Antibody Fv design against a bacterial DUF2442 domain-containing protein

The target is a bacterial DUF2442 domain-containing protein, or possibly one domain of it, with this sequence: MDRATPLIRSVATPAHARVSIDASDGNRYEADLSSLSAVYCFPPDAAEWSRVSIDSDGLALVWASGFEVHVDQIIGLATRAEPIASRMVRS

The starting binder is an antibody Fv with these variable domains: VH: EVQLVESGGGLIQPGGSLRLSCVVSGFSIRYVYMSWIRQAPGKGLEWVSVILLRGTTFYADSVKGRFTISRDSSQNTLYLQMNSLRAEDTAVYYCARYDENGAAWGQGTLVTVSS VL: DIQMTQSPSPLSASVGDRVTITCQASQDIYKQLNWYQQKPGKAPKLLIHDASTLQAGVPSRFSGSGSGTDFTFTISSLQPEDIATYYCQQIFKLPLTFGGGTKVEIK

Folding the sequences together gives this model.
């Protein structure tokens, strides 16, 4: 059995080219995806960026422009990872 | 080292079919966007098709319905199935990868469609 | 489809000249534009992505600028090895269209 890829449970877009995801591995990842503007169909501004959805399998973020990013790419570009459970304890 | 090697080109009559292959090394095609671009002899570059990370495909209008892009991640190979070939499909066909560092191209394979 | 109009074509210049190639998009493509160099019998080579970002190993005499619809590619001092055809490509919207190319020749 191959190692299971974490699934994306939720997404936020705090700024253009930035995402915050809660993943099935129990972590939140915050990533700057601006380097992927070299890949085609990159959403050009905050309004288009905020119109993100999670793919039906939970493996990717998708935009109407045709831009996609796989959860492994998001984790690999993440600037911060934070356990979701530690955030809940503070409340 | 990153390499992209196209093959499968050749001489075919109008209405015929060919399948092009692009074998890649130095990276996995699972996590990158892969495209076919073509160049008719003495002419400019024309984008042909792309396959996205999740397998969604798009085509230039000139080839839509006749060409199919696909990949086999286990063999690290990109394909272009070309059906109902026409004389205007004569070109060098390049495969290309697009990622955060931009685009990398193979050296191309020539397809000639002639009676 | 987004049309990319590239000029001049062709272009003749002397070694040491500043060479300027322009590319105009039929609609706003922000900065999502690539520049390629293609030498005879070879595959295109990416020089610049995102309008102005040089690829690693590309000589500093090459540069790009612009956003929106008007883009410029410059060779600050033309060298003999820069004889090639140069293409722009928009990467904003499918289909990912190319300019018609500019063949640069030495006088």
């Amino acid at each position: 059995m191959d190692r299971a890829t974490p699934l994306i449970r939720s997404v936020a877009t705090p700024a253009h080219a930035r995402v915050s995801i809660d993943a099935s591995d129990g972590n939140r990842y915050e990533a700057d995806l601006s380097s992927l503007s070299a890949v085609y169909c990159f959403p050009p501004d905050a309004a288009e960026w905020s119109r993100v959805s999670i793919d039906s399998d939970g493996l990717a973020l998708v935009w109407a422009s045709g831009f996609e990013v796989h959860v492994d790419q998001i984790i690999g570009l993440a600037t911060r990872a934070e356990p979701i459970a530690s955030r809940m304890v503070r409340s | 080292e990153v390499q992209l090697v196209e093959s499968g080109g050749g001489l075919i009559q109008p209405g015929g079919s060919l399948r092009l292959s692009c074998v890649v090394s130095g990276f996995s095609i699972r996590y990158v966007y892969m495209s076919w671009i073509r160049q008719a002899p003495g002419k400019g570059l024309e984008w042909v098709s792309v396959i996205l990370l999740r397998g969604t495909t798009f085509y230039a209008d000139s080839v839509k319905g006749r060409f199919t892009i696909s990949r086999d991640s286990s063999q690290n190979t990109l394909y272009l199935q070309m059906n109902s070939l026409r004389a205007e499909d004569t070109a060098v066909y390049y495969c290309a990868r697009y990622d955060e560092n931009g685009a990398a191209w193979g050296q191309g394979t020539l397809v000639t469609v002639s009676s | 489809d987004i049309q990319m109009t590239q000029s001049p074509s062709p272009l003749s210049a002397s070694v040491g000249d500043r060479v300027t190639i322009t590319c105009q998009a039929s609609q706003d493509i922000y900065k999502q534009l690539n520049w390629y160099q293609q030498k005879p019998g070879k595959a295109p080579k990416l020089l610049i992505h995102d309008a102005s970002t040089l690829q690693a190993g590309v000589p500093s005499r090459f540069s790009g600028s612009g956003s929106g619809t008007d883009f410029t590619f410059t060779i600050s001092s033309l060298q003999p090895e820069d004889i090639a055809t140069y293409y722009c490509q928009q990467i904003f919207k499918l289909p990912l269209t190319f300019g018609g190319g500019t063949k640069v020749e030495i006088k």

The site has two main parts. One runs from Ser35 to Asp45, passing from a helix into a largely hydrophobic loop that holds Val39, Tyr40, Cys41, Phe42 and Pro44. The other is a strand surface around Glu68, bordered by Asp55 and by the helical residues Asp72 and Gln73.

Binder residues are marked HC (heavy chain) or LC (light chain), and unmarked residues belong to the target. Numbering is sequential along each chain and follows no antibody scheme. All structures and outcomes here are computed predictions, and none has been verified by measurement. Each mutant is made from, and compared with, the current lead, which is at first the starting design.

Following LC Tyr30→Asn, the Fv is predicted to bind the target more weakly. Both side chains reach Pro44 from CDR-L1, but an aromatic ring probably offers proline a better surface than a small amide does. A new hydrogen bond from LC Asp50 to Ser37 does not make up the difference, and the tyrosine stays.

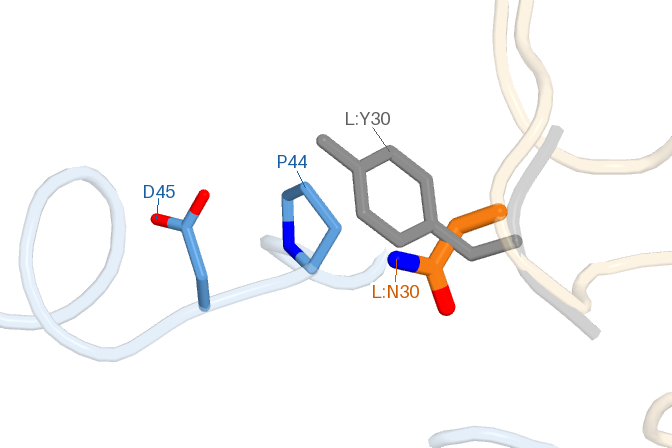
LC Tyr30→Asn beside Pro44 and Asp45, with the old side chain in gray, the new one in orange and target residues in blue. Here and below, any dashes link polar atoms that lie close in one sampled model; the description keeps to bonds found in a majority of the models.

HC Leu52→Lys leaves the Fv about as good a binder in the model. The CDR-H2 leucine lies against Tyr40, Gly66 and Glu68. Lysine gives up Tyr40, stays against Glu68 and hydrogen bonds to the Gly66 backbone, while HC Arg54 gains a salt bridge with Asp57. The polar gains seem to balance the lost hydrophobic contact, and the change is not kept.

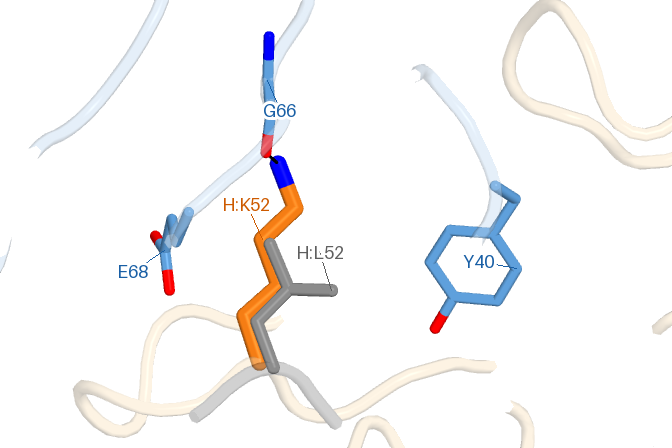
HC Leu52→Lys with Tyr40, Gly66 and Glu68.

Upon LC Gln32→Arg, the complex is expected to form less readily. Glutamine at this CDR-L1 position rests against Phe42, whereas arginine hydrogen bonds to the backbone of Ser37, Val39 and Phe42. Those bonds may not repay the cost of burying a large charged group, and LC Ile91 also loses its contact with Ala38. The current lead keeps glutamine.

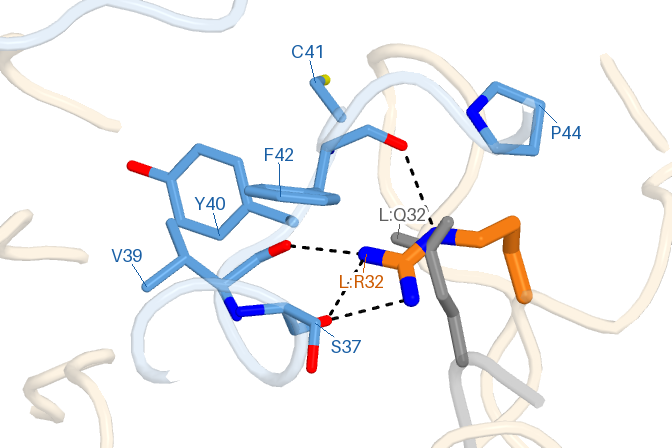
LC Gln32→Arg with Ser37, Val39, Phe42 and neighboring loop residues.

With HC Tyr31→Thr in place, predicted binding is weaker than for the current lead. The CDR-H1 tyrosine lies along His70 and Asp72 and hydrogen bonds to the aspartate. Threonine loses all of this and only grazes Gln73, so it is probably too short to reach this edge of the site. The change is dropped.

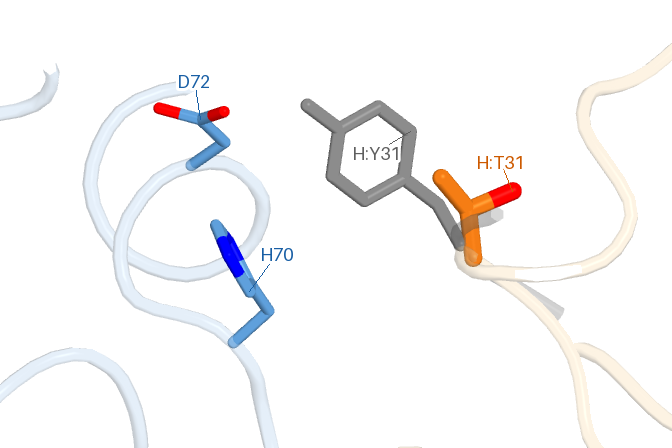
HC Tyr31→Thr with His70 and Asp72.

With HC Glu100→Tyr, the model suggests that the Fv plausibly binds the target worse. The CDR-H3 glutamate sits against Ser35, while tyrosine makes only glancing contact with Ser35, Leu36 and Val39. The ring apparently finds no snug seat beside this helix, and glutamate is retained.

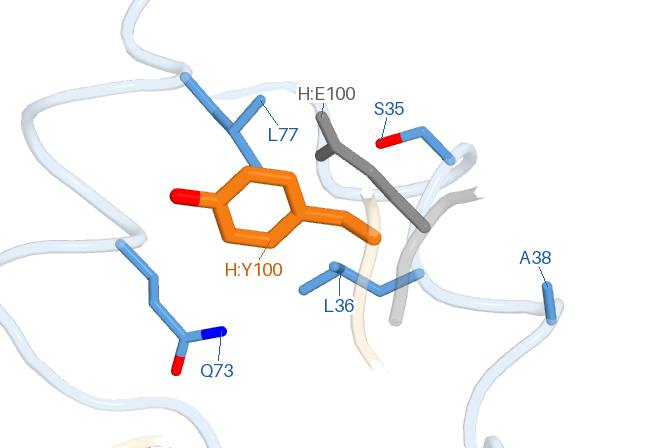
HC Glu100→Tyr with Ser35, Leu36, Ala38, Gln73 and Leu77.

LC Leu94→Ser, when compared with the current lead, produces much looser predicted binding. The CDR-L3 leucine covers Cys41, and a small polar side chain would presumably remove that hydrophobic cover. The mutant cannot be placed reliably on the target, so this explanation rests on the old contact alone. Leucine stays.

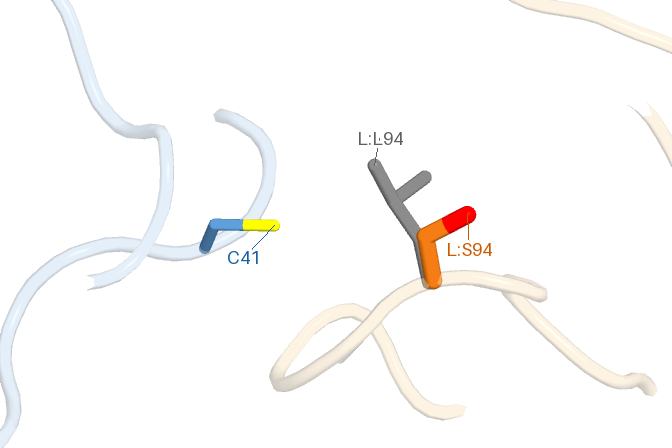
LC Leu94→Ser with Cys41.

Following HC Tyr98→Gly, the Fv is predicted to bind far more weakly. The CDR-H3 tyrosine leans on Tyr40 of the target, and the mutant yields no trustworthy bound arrangement. Glycine offers no side chain to the target loop and may also make CDR-H3 too flexible. The change is discarded.

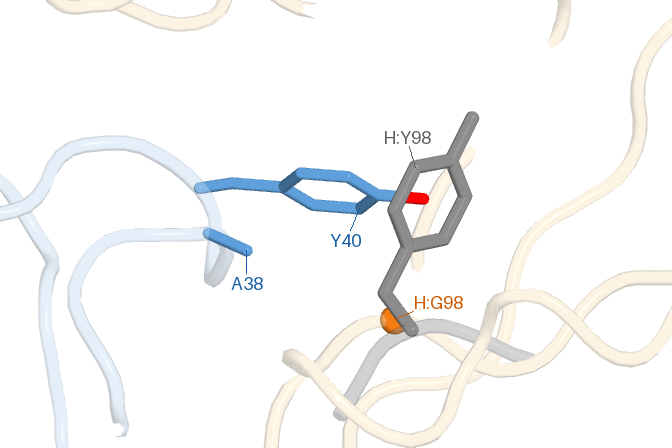
HC Tyr98→Gly with Ala38 and Tyr40.

HC Asp99→Glu leaves the Fv a weaker binder in the model. Either acid at this CDR-H3 position only skims Ala38 and Val39, and elsewhere HC Leu52 loses contact with Gly66. These small differences do not clearly explain the result. Aspartate is kept.

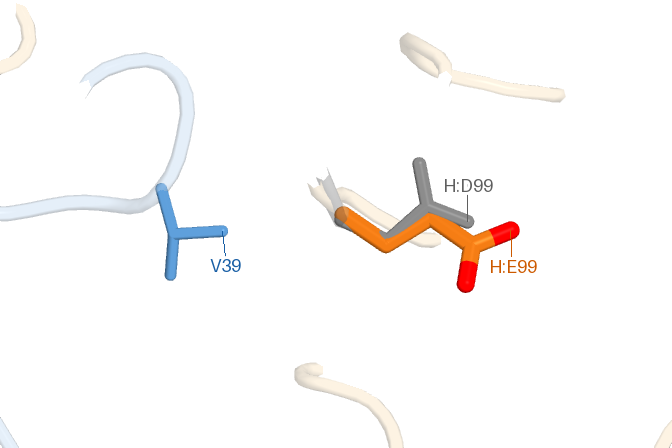
HC Asp99→Glu with Val39.

Upon LC Phe92→Ile, the complex is expected to form far more readily. Both residues meet Pro44 from CDR-L3, and the gains appear elsewhere. LC Tyr30 now hydrogen bonds to Asp45, HC Tyr33 hydrogen bonds to Gln73, and HC Tyr98 extends its contact to Val39. A smaller aliphatic side chain may let both chains settle more closely onto the target. This mutant becomes the current lead.

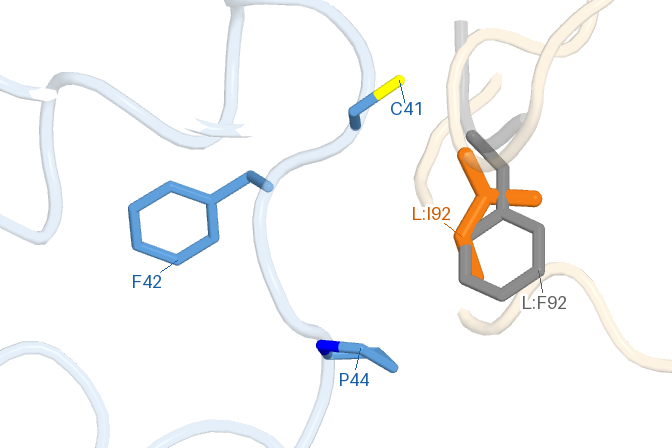
LC Phe92→Ile with Cys41, Phe42 and Pro44.

With LC Gln32→Met in place, computed binding is far weaker than for the current lead. In that lead, the glutamine both touches Phe42 and hydrogen bonds to its backbone. Methionine contacts Cys41 and Phe42 but loses the bond, and LC Asp50 no longer rests against Ser37. Together with the arginine mutant, this suggests that the loop backbone prefers a neutral, polar partner of moderate size. Glutamine stays.

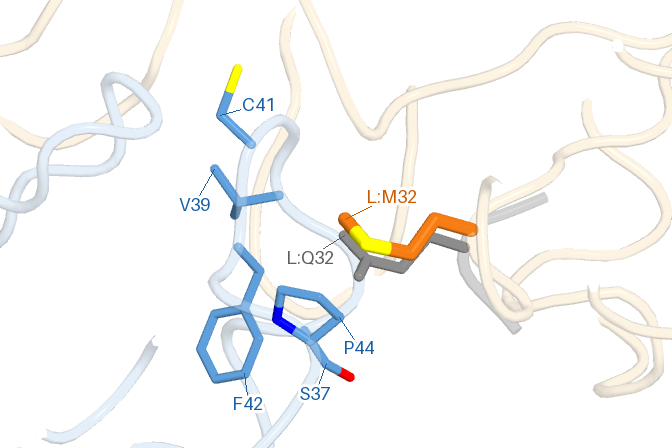
LC Gln32→Met with Ser37, Val39, Cys41, Phe42 and Pro44.

With HC Tyr98→Leu, the prediction is that the Fv plausibly binds much worse. Tyrosine spans Val39 and Tyr40, whereas leucine reaches only Tyr40. The hydrogen bond from HC Tyr33 to Gln73 also goes, although HC Ser35 gains one to Tyr40. Leucine seems to cover less of the loop while having no polar group of its own to compensate, and it is not adopted.

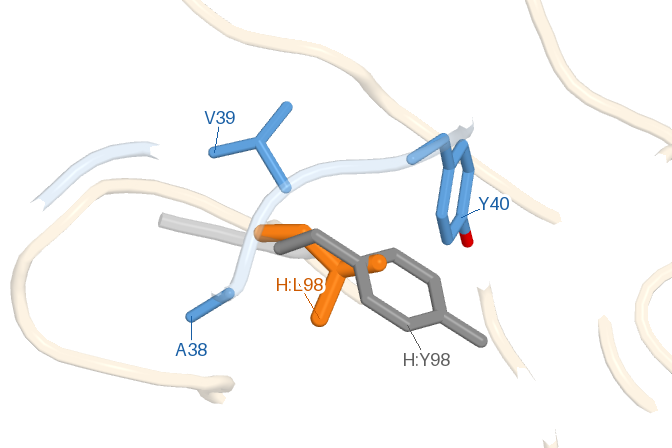
HC Tyr98→Leu with Ala38, Val39 and Tyr40.

LC Lys93→Trp, set against the current lead, produces looser modelled binding. The CDR-L3 lysine just brushes Cys41, while tryptophan lies against Ser65 at the rim of the site. Why the added contact comes with a poorer outcome is not evident. Lysine remains.

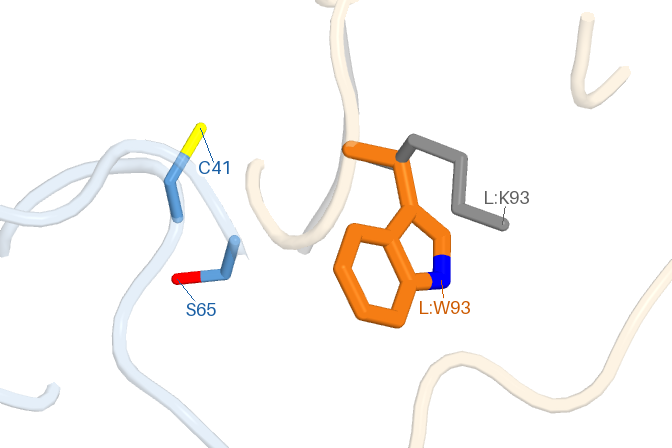
LC Lys93→Trp with Cys41 and Ser65.

Following HC Tyr98→Asn, the Fv is predicted to bind about as strongly as before. Asparagine keeps contact with Val39 and Tyr40 and adds hydrogen bonds to the backbone of Ala38 and Tyr40. Around it, HC Tyr33 trades its bond to Gln73 for one to the Gly66 backbone, HC Glu100 shifts from Ser35 to Leu36, and HC Val50 leaves Tyr40. Bonds to the loop backbone, which neither glycine nor leucine can supply through a side chain, apparently stand in for the ring. With no net gain, the current lead keeps tyrosine.

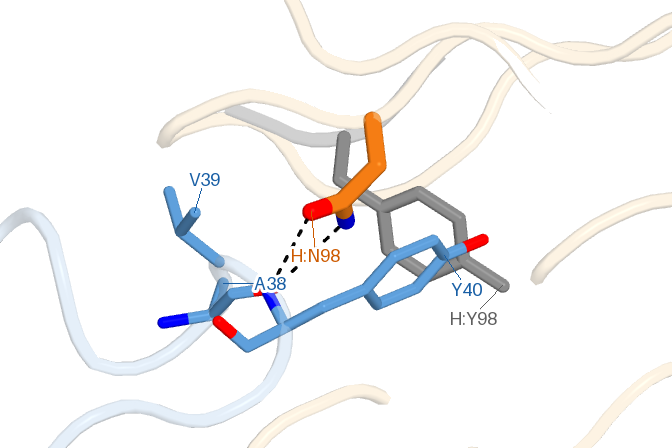
HC Tyr98→Asn with Ala38, Val39 and Tyr40.

HC Met34→Tyr leaves the Fv a stronger binder in the model. This CDR-H1 position hydrogen bonds to Tyr40 through its own backbone both before and after the change. The only difference in contacts is that LC Gln32 stops resting against Phe42, while keeping its hydrogen bond. That does not explain the gain, though the larger side chain might support CDR-H1 from within. The mutant becomes the current lead and carries LC Ile92 with it.

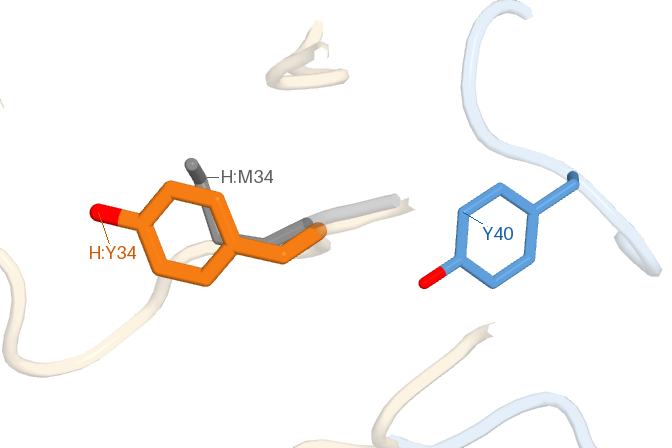
HC Met34→Tyr with Tyr40.

Upon LC Ile92→Leu, the complex is expected to form about as readily as before. Leucine meets Pro44 just as isoleucine does, which suggests that a medium aliphatic side chain matters more here than where it branches. Isoleucine is retained.

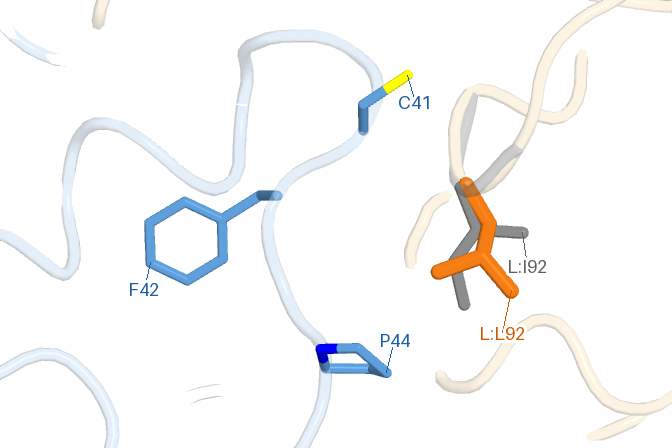
LC Ile92→Leu with Cys41, Phe42 and Pro44.

The best design overall combines LC Phe92→Ile with HC Met34→Tyr. It is predicted to bind far better than the starting Fv, and its interface is modelled with confidence. Its sequence is: VH: EVQLVESGGGLIQPGGSLRLSCVVSGFSIRYVYYSWIRQAPGKGLEWVSVILLRGTTFYADSVKGRFTISRDSSQNTLYLQMNSLRAEDTAVYYCARYDENGAAWGQGTLVTVSS VL: DIQMTQSPSPLSASVGDRVTITCQASQDIYKQLNWYQQKPGKAPKLLIHDASTLQAGVPSRFSGSGSGTDFTFTISSLQPEDIATYYCQQIIKLPLTFGGGTKVEIK

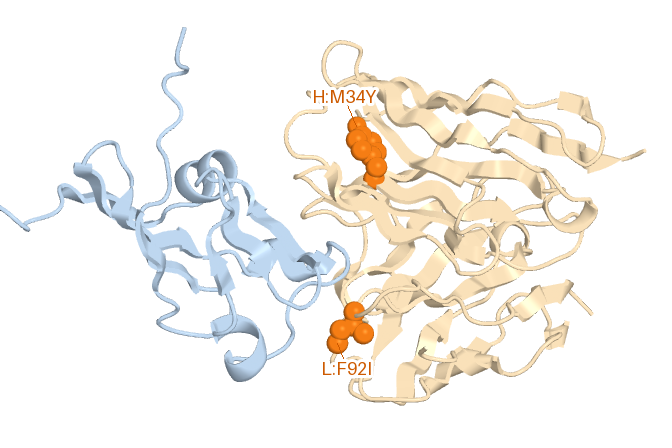
The whole final complex, with the target in pale blue, the binder in pale orange and the side chains that differ from the start as orange spheres.

The predictions favor a binder that surrounds the Tyr40 loop with well-fitted, mostly hydrophobic side chains. HC Tyr33, HC Val50, HC Tyr98, LC Ile91 and LC Leu96 enclose Tyr40, while LC Leu94 covers Cys41. At Pro44 the model favors tyrosine at LC 30, which also bonds to Asp45, and isoleucine or leucine at LC 92. The loop backbone appears to want neutral polar partners, with glutamine preferred at LC 32 and asparagine able to replace tyrosine at HC 98. Tyrosine is favored over methionine at HC 34, perhaps for an indirect reason.

On the other part of the site, HC Tyr33, HC Leu53 and HC Arg54 hold Glu68 through hydrogen bonds, with the arginine adding a salt bridge, and HC 52 accepts leucine or lysine. HC Arg30 and HC Tyr31 engage Asp72. The predictions argue against putting small residues at HC 31, LC 30 or LC 94, glycine or leucine at HC 98, and arginine or methionine at LC 32. They also disfavor the larger side chains tried at HC 99, HC 100 and LC 93, so fit appears to count for more on this target than added bulk.